Student: The target is a c-type cytochrome from the Terrabacteria group: MNRVAVAALSMAVLLTACGGTDTSGPEPTGAARSGEELFSQRILGSNAGCITCHSLDPDTRLVGPSIAGVAARAGSRVPGLRAEDYLRQSIVEPSAFVVDGFEDGKMPADWEEMLSPEEVEALVAYLLTLQ

The starting binder is a nanobody: DVQLVESGGGLVQAGGSLGLSCAASGTTFIILDMGWYRQAPGKQREMVATSFLDGSTVYADSAKGRFTISRDNAKNTVYLQMNSLKPEDTAVYYCNYLILLPGGKAQSYWGQGTQVTVSS

Computed backbone of the complex, before any changes:
């Protein structure tokens, strides 16, 4: 039998995604998941990774302050600065506000050079999930 | 300057036990994590166990239930207790320390390695 034209079906196919997203609990997704992955690195470039100096346990103090529940506190740290903007400032300009009881100069000052803007926003998105 | 010295390797029969230690000398640096890695001939180096500054630990699947990492921060020393050893555990074992440097910088340091040989 003959040439049946190939339907150029575009196939649409669509690849629908497979995958259902798993919504069990408050696990980060999207940009926040990328931020969690960055936060969890042992070392980033020449800098100590976030998890090595910041604990997720509210009762644990390391080189830096615990970040447990940080989203709930961030909006009241600097008058006039929204939580998202405070968290971004804390990453890219850490000396602008130093939490009481911690030394200035222990958090790297060059994250803006080491991370892309998208990576900074991913970290902020992750930190905002930490209610 | 940080120098790491491993000890405790050797020859042991299958089913036996060995304890490794690794001490950092000449430093008061903050040590962020301390870990053990191993490399068998012809294979890539792999993590065996890591002890983090907050006291938590992580093990490779091949080590879980048989190996125990511990650290003594006062002595800047990490230990690996290896029990129920198998011939597949034969490798050079290295310690690795992640050290916090000024300005939030970090550097990892390796020991020279200690041979562990498990005979069948």

Where do they meet?

Tutor: Mostly on target loops, around Arg42, Ile43, Ser46 to Ala48, Leu62, Val63 and Gly105 to Asp110, plus helical Thr52 and Cys53. All three of the nanobody's binding loops, the CDRs, take part. Numbering runs sequentially along each chain. Every structure and outcome here is computed rather than measured.

Student: Does Asp33→Ala/Ala106→Val cost us anything in predicted binding?

Tutor: Yes, a great deal, so we keep the start as the working design. Originally, Asp33 in CDR1 forms a salt bridge with target Arg42, while Ala106 in CDR3 lies against target Ala48 and hydrogen-bonds to Ser46, backbone to backbone. The variant has no reliable placement. Losing the charge pair is a plausible cause, but the swaps come together.

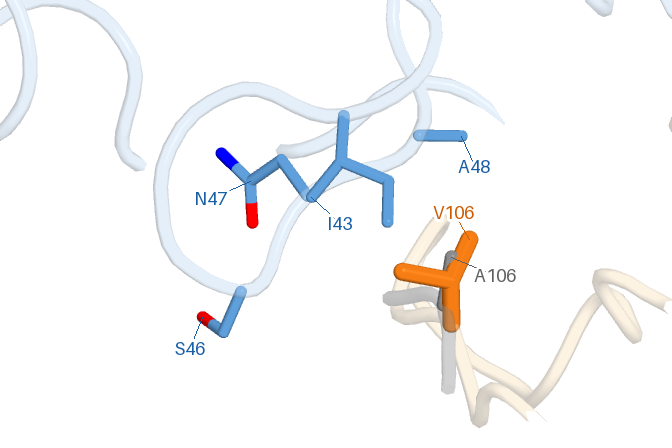
Ala106→Val near target Ile43, Ser46, Asn47 and Ala48, with the old side chain gray, the new one orange and target residues blue. Here and below, any dashes link polar atoms that lie close in one sampled model; the text follows the consensus of the predictions, so the two can differ.

Student: Predict the consequence of Gly103→Asp/Lys105→Glu for target engagement.

Tutor: Probably far weaker engagement. In CDR3, Gly103 only grazes the target, but Lys105 hydrogen-bonds to target Ser46 and Asn47 and pairs with Asp110. Two new acids near that aspartate may be repelled, and no convincing pose emerges.

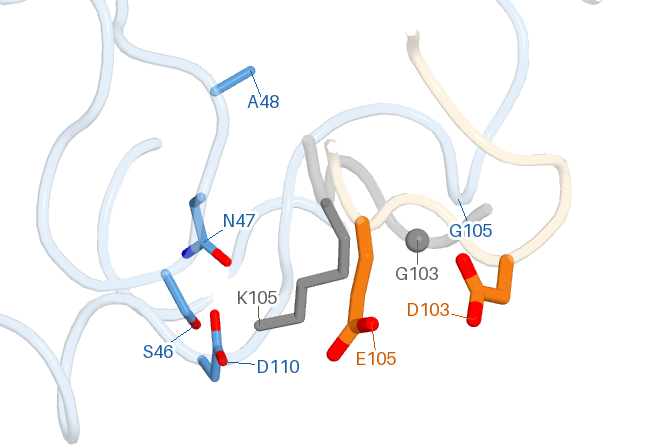
Gly103→Asp/Lys105→Glu with target Ser46, Asn47, Gly105 and Asp110.

Student: Would Asp33→Thr/Val58→Thr likely compromise the binder's hold?

Tutor: Unlikely; the hold would probably tighten, and this becomes the working design. Thr33 replaces the salt bridge with a hydrogen bond and still rests against target Arg42. Binder Gly104 gains a backbone bond to target Lys106. Position 58, in CDR2, makes no lasting contact either way. Arg42 seems to accept a small neutral partner, though neither swap can claim the gain alone.

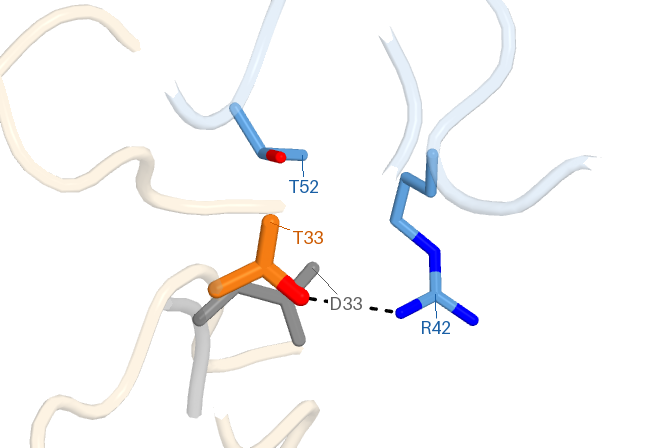
Asp33→Thr beside target Arg42 and Thr52.

Student: Does the Lys105→Tyr variant lose predicted affinity?

Tutor: Yes, heavily, and its position on the target becomes uncertain. This single swap removes the lysine that reaches target Ser46, Asn47 and Asp110. A rigid, uncharged ring presumably cannot stand in for a flexible chain with a positive tip.

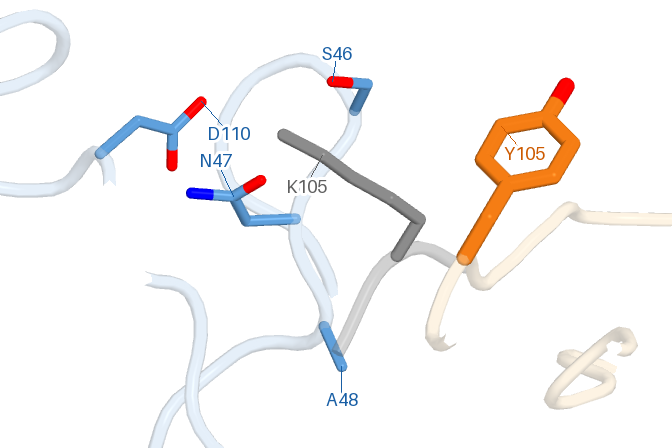
Lys105→Tyr laid onto the earlier design's pose, with target Ser46, Asn47, Ala48 and Asp110.

Student: Would you expect Phe29→Asp/Thr33→Asp to help the binder engage?

Tutor: Yes, it should help, and both swaps carry forward. Asp33 restores the salt bridge to target Arg42, while Gly104's extra backbone bond disappears. Position 29, in CDR1, has no steady contact before or after. Since the previous gain came with removing Asp33, we cannot simply credit its return. Asp29 may contribute in a way the contacts don't reveal.

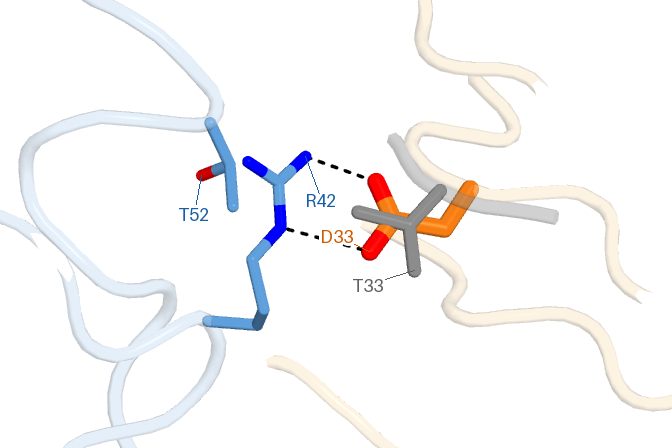
Thr33→Asp beside target Arg42 and Thr52.

Student: Does Pro102→Gly cost us anything?

Tutor: No, predicted binding holds, and the working design keeps its proline. Neither residue at this CDR3 position engages the target consistently, and proline's stiffness appears dispensable.

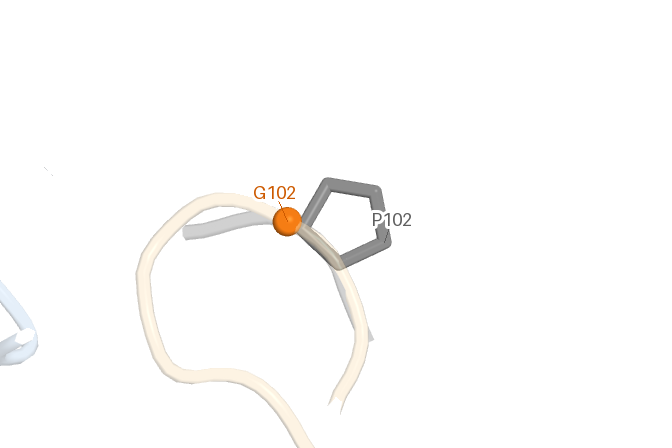
Pro102→Gly, with no target residue near enough to draw.

Student: What do you predict for Asp33→Tyr?

Tutor: Probably much weaker engagement. The salt bridge to target Arg42 goes, tyrosine finds no stable contact, and binder Leu98 loses touch with that arginine too. Aspartate and threonine both serve here, which suggests that the spot suits a short polar side chain.

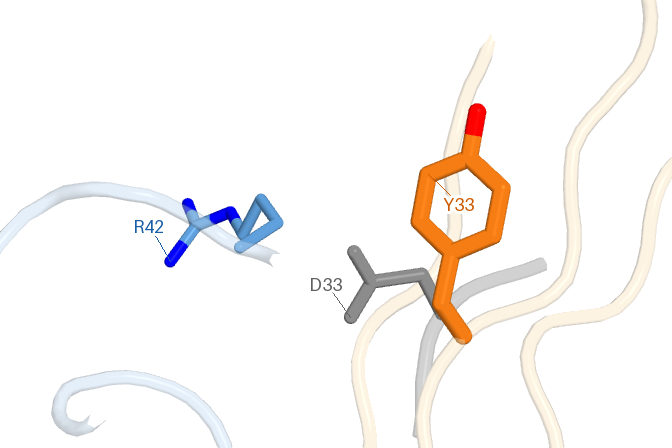
Asp33→Tyr beside target Arg42.

Student: Would Gly104→Met likely compromise the hold?

Tutor: Yes, it would probably loosen. Methionine keeps this CDR3 position's backbone bond to target Ala48 and adds packing against Lys106 and Pro108, but binder Leu100 comes away from target Val63. Making room for a side chain may shift the loop, at a price the new contacts don't repay.

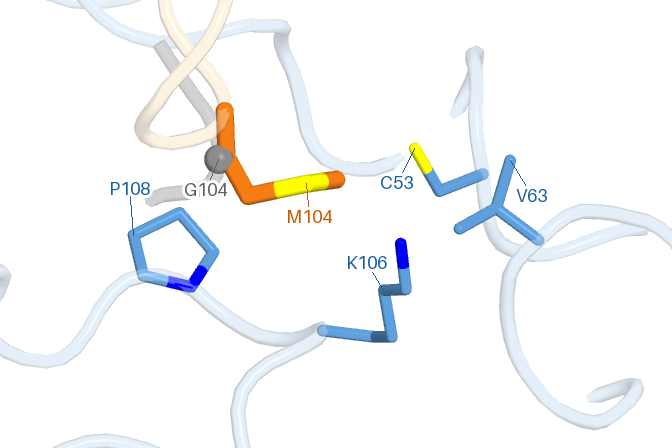
Gly104→Met among target Cys53, Val63, Lys106 and Pro108.

Student: Does the Leu53→Gly/Gly104→Pro variant lose affinity?

Tutor: Yes, the predicted loss is large. In CDR2, Leu53 lies against target Leu62, which glycine hardly reaches. Pro104 meets target Lys106, Met107 and Pro108 but loses the bond to Ala48; proline restricts the backbone and has no amide hydrogen to donate. Either swap could be responsible.

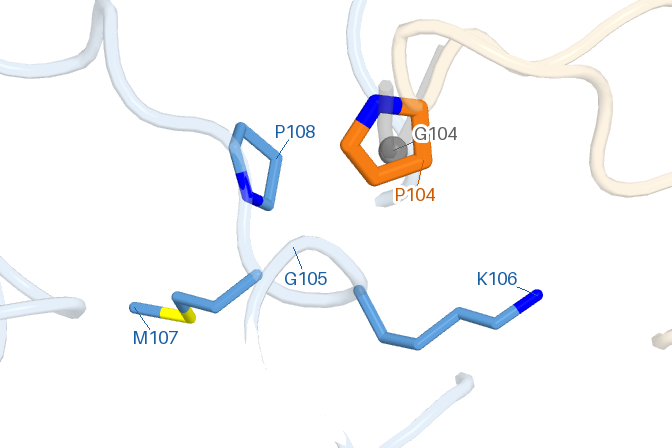
Gly104→Pro near target Gly105, Lys106, Met107 and Pro108.

Student: Would you expect Leu32→Phe/Phe52→Trp to help?

Tutor: No, it should hinder engagement. In CDR1, Leu32 touches target Thr52, and phenylalanine extends that to Ala48, Cys53 and Val63. In CDR2, however, Trp52 gives up the contact Phe52 makes with target Arg42, and binder Asp54 leaves target Leu62. The larger rings may displace CDR2, though their effects can't be separated.

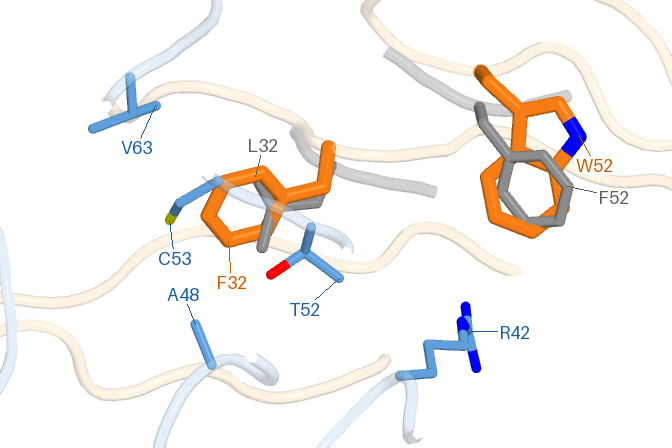
Leu32→Phe/Phe52→Trp with target Arg42, Ala48, Thr52, Cys53 and Val63.

Student: Does Leu98→His cost us anything?

Tutor: Yes, predicted binding falls sharply. Like leucine, this CDR3 histidine sits against target Arg42 and Ile43. The binder even adds contacts, from Thr50 to target Arg42, Asp54 to Ser55 and Gly104 to Lys106, so the contacts don't explain the drop. Perhaps a polar ring is a poor match for isoleucine and the greasy stem of arginine.

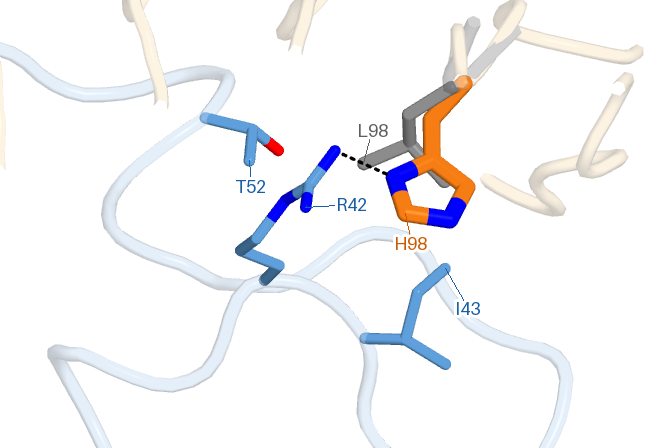
Leu98→His beside target Arg42, Ile43 and Thr52.

Student: Predict the consequence of Ala106→Ile.

Tutor: Probably no real change, so alanine stays. Isoleucine keeps the backbone bond to target Ser46 and the contact with Ala48, and also reaches Ile43 and Asn47. Binder residues 103 and 104 gain backbone bonds to target Gly105 and Lys106, while Leu98 slips off Arg42. A branched side chain evidently fits, which points toward Asp33→Ala as the trouble in the first variant.

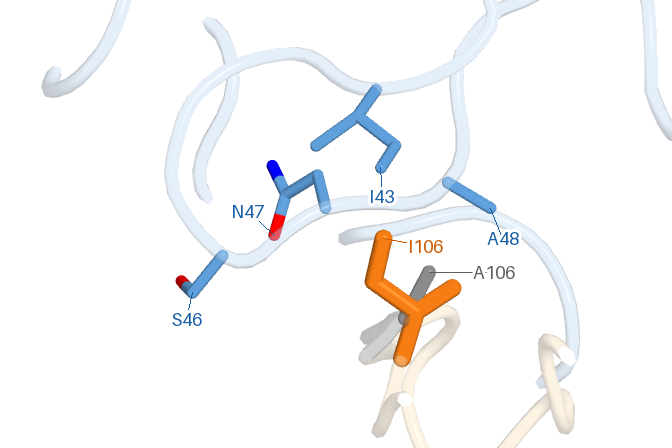
Ala106→Ile near target Ile43, Ser46, Asn47 and Ala48.

Student: Would Ile30→Glu/Gly103→Tyr likely compromise the hold?

Tutor: Yes, probably severely. Ile30 in CDR1 rests on target Val63, which glutamate scarcely touches. Tyr103, like glycine, only skims target Gly105, Lys106 and Pro108, and binder Leu32 picks up target Cys53. A charge beside a nonpolar valine is a likely problem, but the loop may also need its glycine.

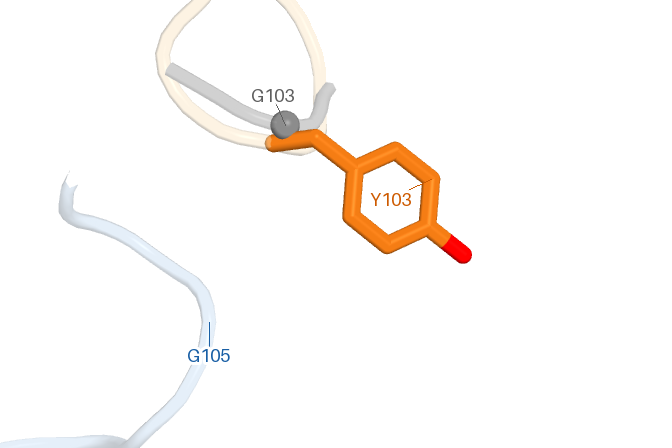
Gly103→Tyr beside target Gly105.

Student: Does the Thr58→Val/Gln107→Lys variant lose affinity?

Tutor: No, predicted affinity is preserved, and the working design stays as it is. Neither position 58 nor CDR3 position 107 has a steady target partner, so the added positive charge apparently finds nothing to pair with.

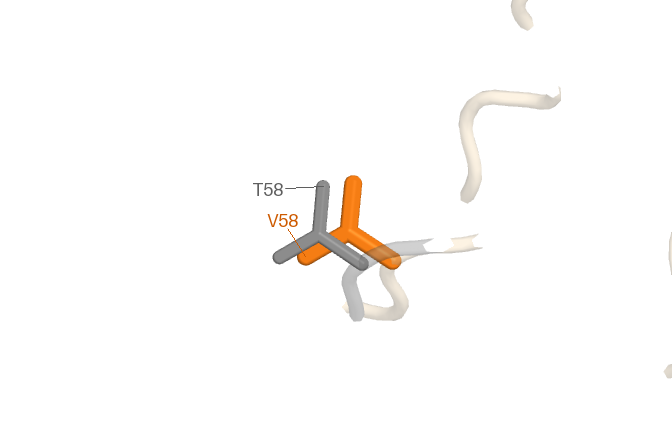
Thr58→Val, with no target residue in drawing range.

Student: Would you expect Ser108→Tyr to help?

Tutor: Yes, it should, and it joins the working design. Serine at this CDR3 position only brushes target Ile43, whereas tyrosine packs against it. With a single swap, the likely explanation is that the ring covers a nonpolar surface serine is too short to use.

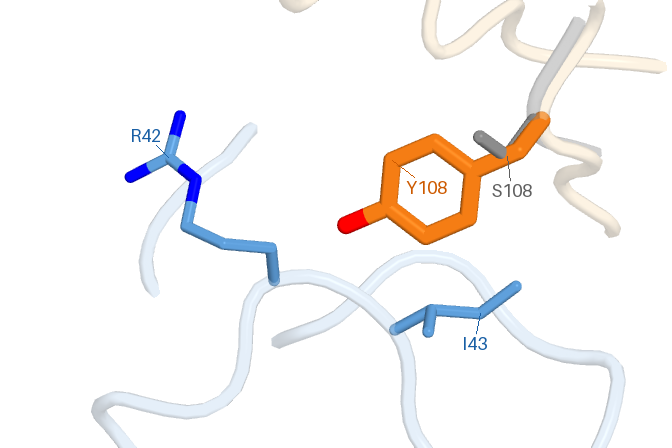
Ser108→Tyr beside target Arg42 and Ile43.

Student: Does Leu100→Val cost us anything?

Tutor: Yes, some predicted binding is lost, so leucine stays. It reaches from CDR3 to target Val63, while valine, one carbon shorter, merely grazes Ala48. Being nonpolar seems insufficient without the length.

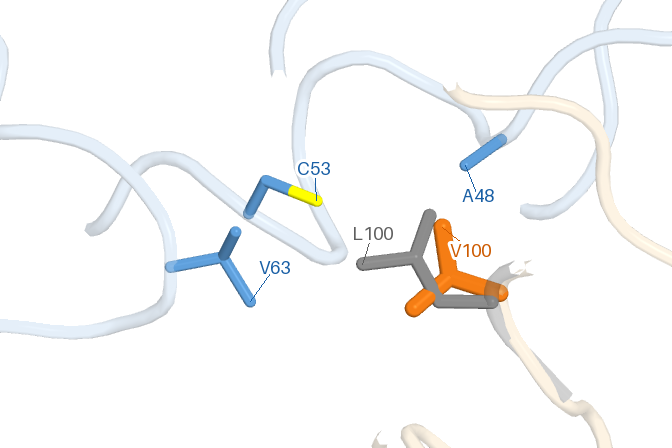
Leu100→Val among target Ala48, Cys53 and Val63.

Student: And your prediction for Thr58→Val alone?

Tutor: Probably no change in engagement, and threonine remains. Neither of these similarly shaped residues holds a target contact. That hints that the earlier Asp33→Thr/Val58→Thr gain owes more to position 33, though the surrounding sequence now differs.

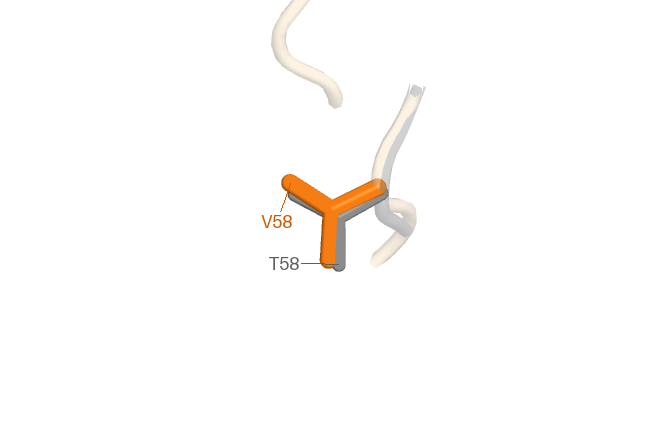
Thr58→Val, with no target residue close enough to show.

Student: Which design comes out best overall?

Tutor: The one carrying Phe29→Asp/Val58→Thr/Ser108→Tyr, with Asp33 as it began. It is predicted to bind far better than the start, with a confidently modelled interface. Its sequence is: DVQLVESGGGLVQAGGSLGLSCAASGTTDIILDMGWYRQAPGKQREMVATSFLDGSTTYADSAKGRFTISRDNAKNTVYLQMNSLKPEDTAVYYCNYLILLPGGKAQYYWGQGTQVTVSS

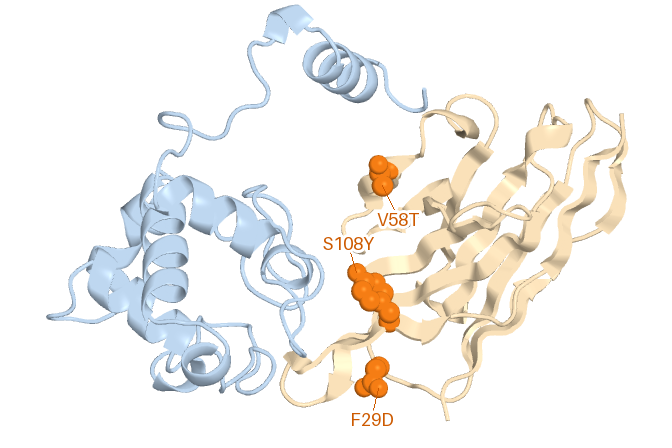
The final complex, with the target pale blue, the binder pale orange and side chains that differ from the start as orange spheres.

Student: So what does this target want from a binder?

Tutor: The predictions favor a short polar residue at binder position 33, aspartate or threonine, facing target Arg42, and lysine at 105 for target Ser46, Asn47 and Asp110. Around these they favor nonpolar packing: Leu98 against Arg42, Tyr108 against Ile43, and Leu100 reaching Val63. Binder Ile30, Leu32, Phe52 and Leu53 complete the packing, though each is changed only alongside another swap.

They also favor keeping CDR3's backbone bonds to target Ala48 and Ser46, with glycine at 104 and alanine or isoleucine at 106. Positions 58, 102 and 107 look tolerant, and Asp29 is worth keeping although its role is unexplained. They argue against a bulky ring at 33, replacing Lys105, a polar ring at 98, a shorter side chain at 100 and added bulk at 104. Extra contacts alone are a poor guide, since several variants gain them while losing predicted binding.